Reshaping a minibinder against an alcohol dehydrogenase-like plant protein

The target is an alcohol dehydrogenase-like C-terminal domain-containing protein from the malvids, and the sequence used here may be a single domain of it.

Target sequence: MWVFRIPDNMPLDVGAPLLCAGITVYSPMVYYGMNQPGKHLGVAGLGGLDHVAVKIGKAFGLKVTVISTSLKKESEAIDILGADLFLVSTDPAKFKAAIGTMDYIIDTIAAAHALAPLLSLLNVNGKLVTVGLPEKPLELPIFPLVIGRRIIGGSNVGGIKET

The site spans several helices and nearby loops, with a mix of nonpolar and charged side chains. The binder is an 82-residue helical miniprotein that begins without a reliably predicted position on the target.

Starting binder: SEKEWKKEKLREAYGHIKILMYVMYELMVDRAKLAIKKENPGDKEKAKKLIKKREKKLEESYKKNVEKLKKDYEEELKEIDN

Co-folded model of the target and the binder:
């Protein structure tokens, strides 16, 4: 089994977190088949893991929408990270227009948040994968899963052990 | 055969690591751009020059690391045949 190596010219305090973040997002995307070119990926959150998720999504040839509650980071998401679209989820008209449009969502939010809005953005048979570990349980309403034949999955850093 | 299965798994791993290396490279570029812009407010021409210099160094390191990965991959292929 190959072990991914940190490049020799990368500072260890920068390289190790980037590698962990990369594996944390890449591993579940491959495992759940969230990598078919031309499909639409939603990235929820705009912290550390979401930067990685946008880059991996673009590397797979996906159309990438960053989902956020605020416009503050739209320019960063589009102009720097290379996301195709930005969705302000608190704008009712824009949110309604995005319902059922995504094939995959990777949820990088570490804080407590509602899952039902993210599930509603998925197309039929769409997949929501969570990669964060919120300190509190999240509520998972069953109706959105049933009515759309949607899948929710989880993953942790232990999927590819680097620690 | 067992040898062919091992080669297939090695090739799959090589492909994944290449993608991750590219993603890490792009993230390092993005972080460097943000840091240089933050450290040089109000001097866009200085920031632009520093960003180009940093991008070139990061690209050179990335290319070296990709070449090393390819050589390591080719060596492991040969070891499977032995």
């Amino acid at each position: 089994m190959w072990v991914f190596r940190i490049p020799d010219n990368m500072p260890l305090d920068v390289g190790a977190p980037l590698l962990c973040a990369g594996i944390t997002v890449y591993s579940p995307m491959v495992y759940y088949g969230m990598n078919q070119p031309g499909k639409h990926l939603g990235v929820a959150g705009l912290g550390g893991l979401d930067h990685v998720a946008v880059k991996i999504g673009k590397a797979f040839g996906l159309k990438v929408t960053v989902i956020s509650t605020s416009l503050k980071k739209e320019s960063e998401a589009i102009d720097i990270l290379g996301a195709d679209l930005f969705l302000v989820s608190t704008d009712p008209a824009k949110f309604k227009a995005a319902i059922g449009t995504m094939d995959y969502i990777i949820d990088t939010i570490a804080a407590a948040h509602a899952l039902a809005p993210l599930l509603s953005l998925l197309n039929v048979n769409g997949k929501l994968v969570t990669v964060g570990l919120p300190e509190k349980p999240l509520e998972l309403p069953i109706f959105p899963l049933v009515i759309g034949r949607r899948i929710i999955g989880g993953s942790n850093v232990g999927g590819i052990k680097e620690t | 055969s067992e040898k062919e299965w091992k080669k297939e798994k090695l090739r799959e791993a090589y492909g994944h690591i290449k993608i991750l290396m590219y993603v890490m490279y792009e993230l390092m570029v993005d972080r460097a751009k943000l840091a240089i812009k933050k450290e040089n407010p109000g001097d866009k021409e200085k920031a632009k020059k520093l960003i180009k210099k940093r991008e070139k160094k990061l690209e050179e390191s990335y290319k070296k690391n990709v070449e090393k990965l390819k050589k390591d991959y080719e060596e492991e292929l040969k070891e499977i045949d032995n």

Every structure and binding verdict here comes from computed models of the interface, not from measurement. Each mutant is built on the current lead, the best design so far, and compared with it. Swaps always name binder residues.

1. Q: Would you expect L27T, in the first helix, to destabilise the binder–target complex? With no settled pose, the original residues have no contacts to consult. A: Yes, the predicted complex is likely destabilised, and the swap is dropped. The mutant also lacks a clear pose. Threonine is smaller and less suited to helices than leucine, which may matter.

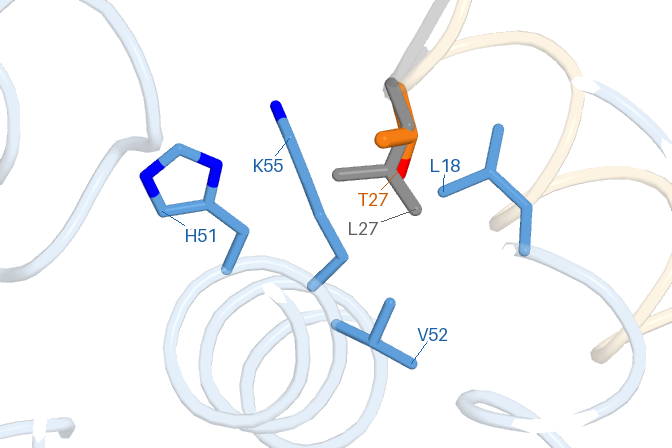
L27T beside target L18, H51, V52 and K55, with the old side chain gray, the new one orange and target residues blue. Throughout, dashed lines are the polar contacts of just the one model drawn; only those that persist from model to model count as bonds in the text.

2. Q: After A13G and L20Q, both in the first helix, does the binder bind more or less avidly? A: Less avidly, the model suggests, so the starting design stays. There are still no dependable contacts to explain it, though glycine tends to loosen helices and glutamine removes nonpolar surface.

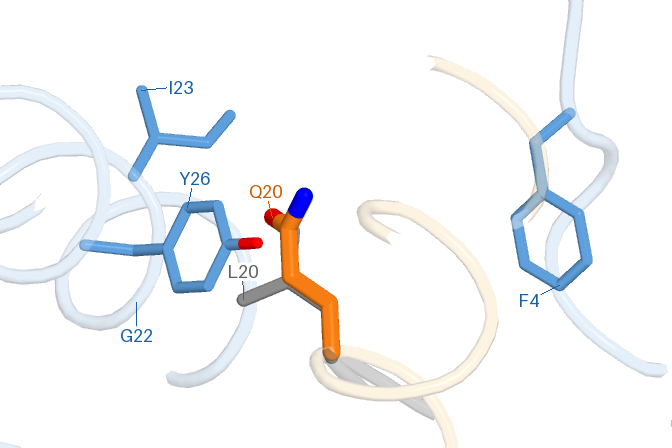
L20Q with target F4, G22, I23 and Y26.

3. Q: Is the interaction likely to be reinforced by M21A and L34I in the first helix, plus N65R in the second? A: No, it is predicted to be left much as it is. The binder's position remains uncertain, and the swaps are set aside.

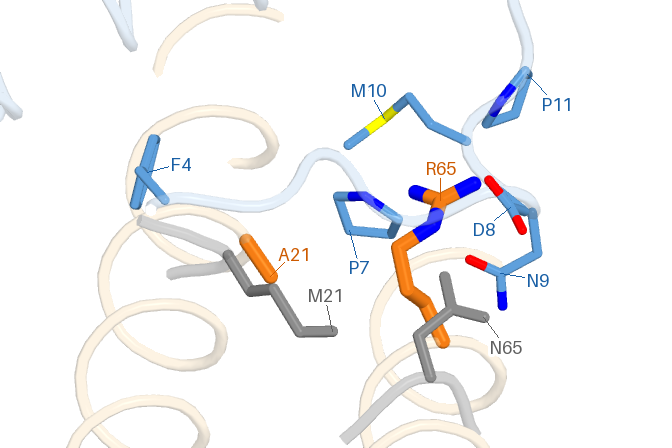
N65R and M21A with target F4 and the loop from P7 to P11.

4. Q: Would you expect the first-helix swaps A13S, H16P and M21L to destabilise the complex? A: Yes, the modelled complex is likely less stable, and none is kept. Again no pose emerges. Proline is a plausible culprit because it interrupts helical hydrogen bonding, but it is not tested alone.

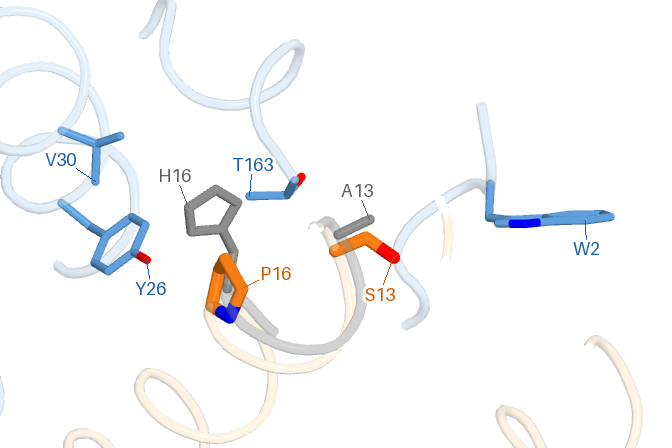
H16P and A13S with target W2, Y26, V30 and T163.

5. Q: After L34I in the first helix and E74Q and E76N in the second, is binding more or less avid? A: More avid, by prediction, and this mutant becomes the current lead. It has a defined pose, with binder N76 resting against target W2, while I34 and Q74 make no lasting contact. Removing two negative charges may help, but no single swap can claim the gain.

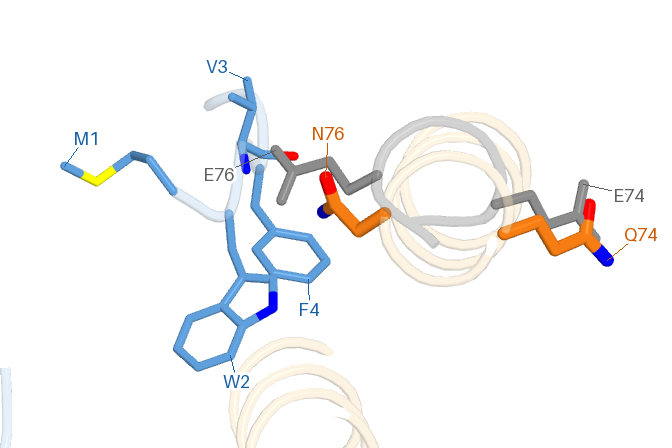
E76N and E74Q with target M1, W2, V3 and F4.

6. Q: Is the interaction likely to be reinforced by L10I, L20Y and D72N? Binder L10 touches target W2 and F4, L20 lies against G22 and Y26, and D72 meets F4 and forms a salt bridge with R5. A: No, it is predicted to be undermined, and the lead stays. The pose becomes uncertain. Tyrosine may be too bulky beside target G22, although the other swaps could contribute.

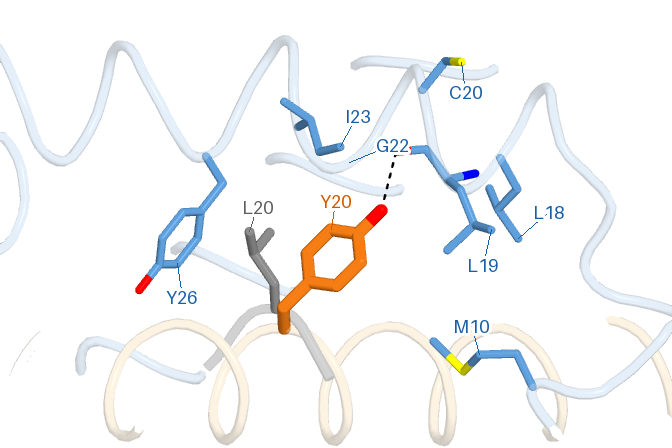
L20Y with target residues including L19, G22, I23 and Y26.

7. Q: Would you expect V23S, E26D and R31A to destabilise the complex? Binder V23 sits against target K55 and I56, E26 forms a salt bridge with K55, and R31 leans on L18. A: Yes, computed stability falls, so the mutant is discarded. It has no reliable placement. All three side chains shrink, plausibly sacrificing nonpolar contact and the reach needed for the salt bridge.

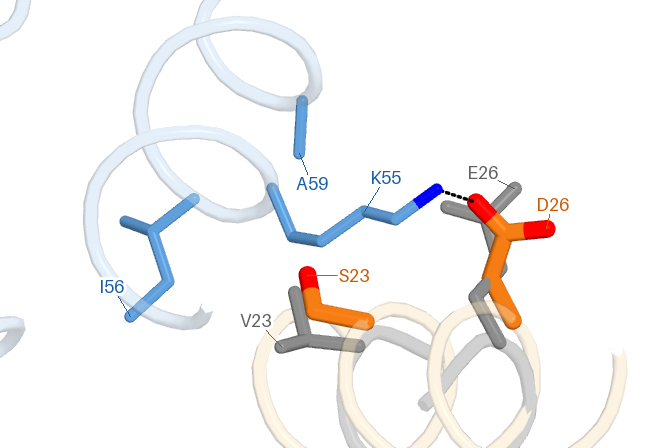
V23S and E26D with target K55, I56 and A59.

8. Q: After K9Y and S61A, does the binder hold on more or less avidly? Binder K9 only grazes target W2, while S61 touches and hydrogen-bonds to target N9. A: Less avidly, it seems from the model, and neither swap is kept. The binder no longer settles in one place. Alanine cannot supply serine's hydroxyl, which may explain this, though the added tyrosine could also interfere.

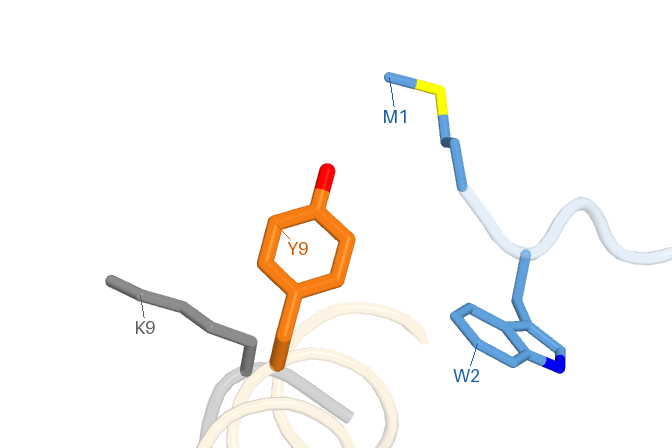
K9Y with target M1 and W2.

9. Q: Is the interaction likely to be reinforced by N65M and N76Q? Binder N65 touches target P7 and hydrogen-bonds to N9, and binder N76 rests on W2. A: No, predicted binding is about the same, and the lead holds. M65 contacts target P7 and M10, while Q76 just brushes W2 and V3. Binder S61 loses its packing against N9, and the salt bridges from binder K68 and D72 to target D8 and R5 disappear. New nonpolar contact may offset those losses.

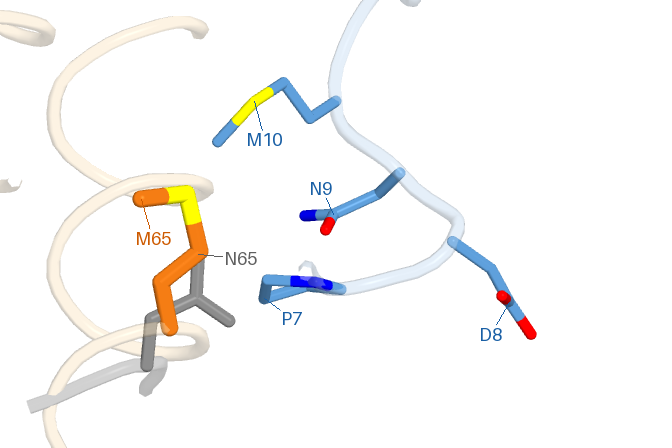
N65M with target P7, D8, N9 and M10.

10. Q: Would you expect D30E and I80E to destabilise the complex? Binder D30 forms a salt bridge with target K55 and touches target I80, while the binder's own I80 skims target W2. A: Yes, the prediction is a less stable complex, so both are dropped. No clear pose survives. Glutamate keeps the charge at position 30 but may fit poorly with its extra length, or the new charge at position 80 may be responsible.

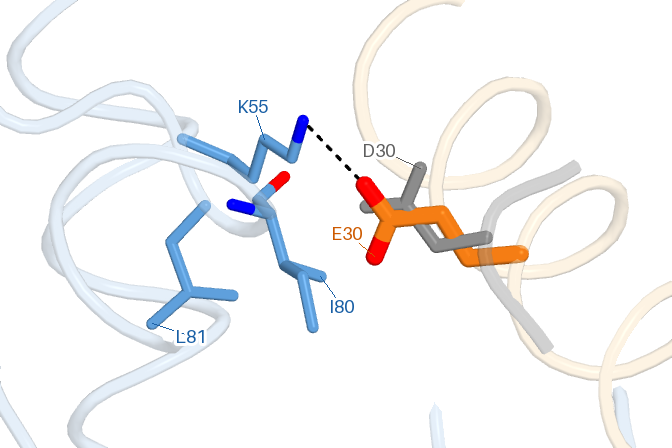
D30E with target K55, I80 and L81.

11. Q: After I17L and I19F in the first helix, is binding more or less avid? Binder I17 contacts target F4, and I19 lies against Y26 and F60. A: More avid, according to the model, and both swaps enter the current lead. L17 keeps the F4 contact, while F19 adds target A59 to Y26 and F60. A larger ring plausibly suits this aromatic patch, though the two swaps are not separated. The gain comes despite binder H16, M24 and E26 losing their packing against target V30, M10 and K55, respectively.

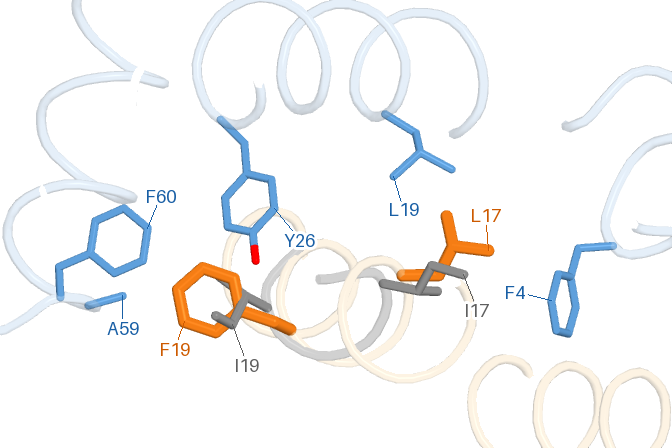
I19F and I17L with target F4, L19, Y26, A59 and F60.

12. Q: Is the interaction likely to be reinforced by D72A? In the current lead, this second-helix aspartate rests against target F4. A: Yes, it is predicted to be greatly reinforced, and the mutant takes the lead. The pose shifts, placing A72 against target P11. Binder L20, M24 and N65 gain contacts with target I56, V52 and V14, respectively. This swap acts alone, so it earns the credit. A small, uncharged, helix-friendly side chain probably lets the binder seat itself better on the nonpolar surface.

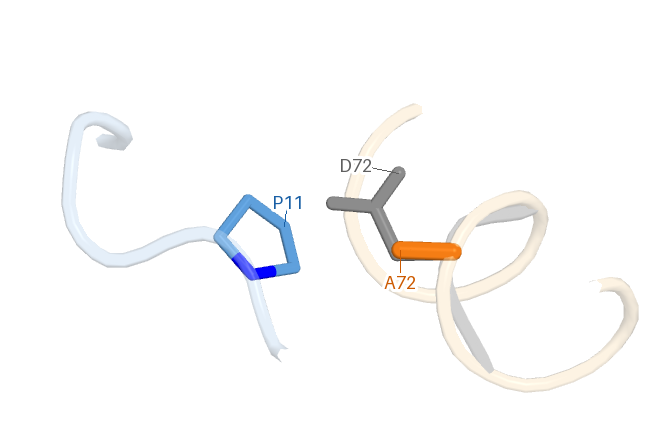
D72A with target P11, the earlier binder overlaid on the mutant's pose.

13. Q: Would you expect L10A, R31E and K57I to destabilise the complex? Binder L10 grazes target P7 and M10, R31 hydrogen-bonds to the backbone of G48, and K57 has no steady partner. A: No, modelled stability stays about the same, and the lead is retained. E31 hydrogen-bonds to target H51, while A10 and I57 make no consistent contact. Binder K68 and L69 pick up target P11 and M10, and A72 gains a backbone hydrogen bond to N9. Finding a new partner may be why position 31 tolerates charge reversal.

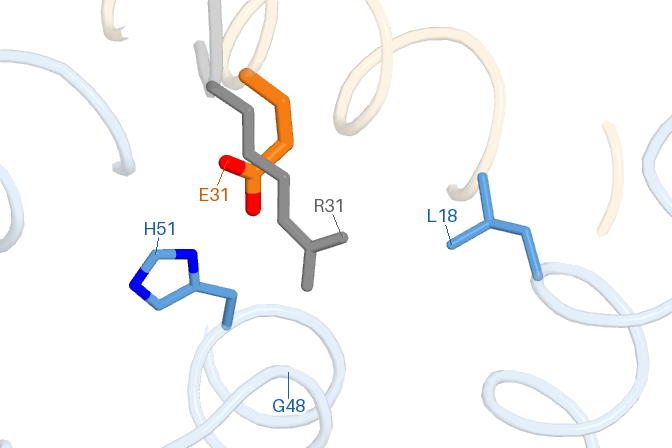
R31E with target L18, G48 and H51.

14. Q: After M28E, K37R and N65G, does the binder bind more or less avidly? Binder M28 touches target L18, K37 brushes target I80, and N65 rests on V14. A: Apparently neither; computed binding looks unchanged, and the swaps are not adopted. E28 lies against target P17 and L18, R37 still brushes I80, and G65 only skims V14 and G15. Binder V23, R31 and L69 gain contacts with target A59, L18 and M10, respectively, perhaps balancing any cost.

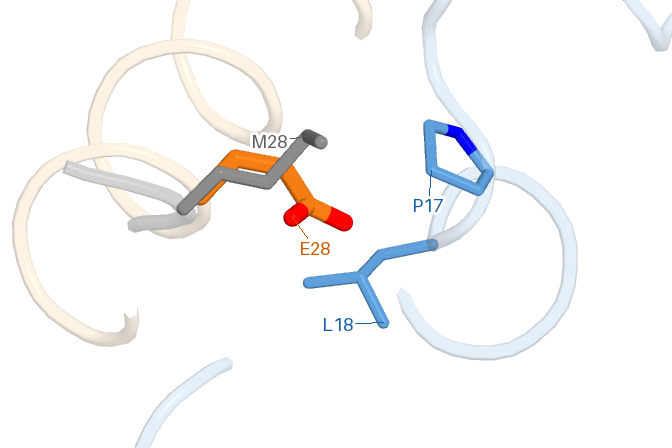
M28E with target P17 and L18.

15. Q: Is the interaction likely to be reinforced by L17I, L27M and R31Q? Binder L17 touches target I6 and M10, L27 nestles among L18, H51, V52 and K55, and R31 hydrogen-bonds to the G48 backbone. A: No, it is predicted to be severely undermined, and the lead stands. The pose is no longer dependable. L27M is a reasonable suspect, since an earlier lead docks with I17 and position 31 tolerates glutamate. Flexible methionine may fill that pocket less well than branched leucine, but the swap is not isolated.

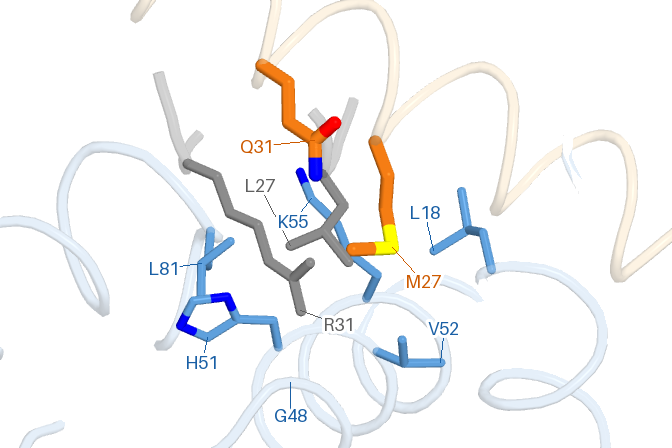
L27M and R31Q with target L18, G48, H51, V52, K55 and L81.

The best design overall is mutant 12, which carries I17L, I19F, L34I, D72A, E74Q and E76N. Its interface is modelled with confidence, and its predicted binding is far better than the starting design's.

Final binder: SEKEWKKEKLREAYGHLKFLMYVMYELMVDRAKIAIKKENPGDKEKAKKLIKKREKKLEESYKKNVEKLKKAYQENLKEIDN

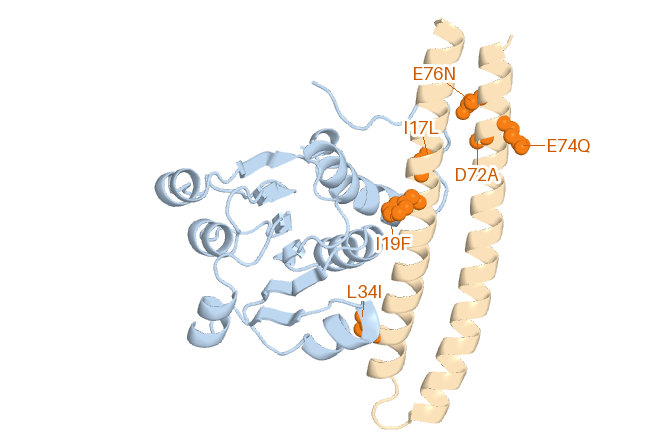
The whole final complex, with the target pale blue, the binder pale orange and side chains that differ from the start as orange spheres.

For this target, the predictions favor a nonpolar stripe along the binder's first helix. Binder L20, V23, M24 and L27 cover the surface around target L18, G22, V52 and I56. An aromatic F19 meets target Y26, A59 and F60, and L17 reaches I6 and M10. Polar contacts flank the stripe, with binder H16 hydrogen-bonding to target Y26 and D30 pairing with K55, and beyond them I34 touches target E76 and I80. On the second helix, the models prefer small, neutral alanine to aspartate at position 72, beside target P11, while Y73 contacts M10 and N76 hydrogen-bonds to N9.

Binder positions 28, 31 and 65 appear to accept some variety. The predictions argue against replacing leucine at 20 or 27. With less certainty, because the swaps come in groups, they also discourage a small polar residue at 23, a longer acid at 30, and proline or glycine early in the first helix.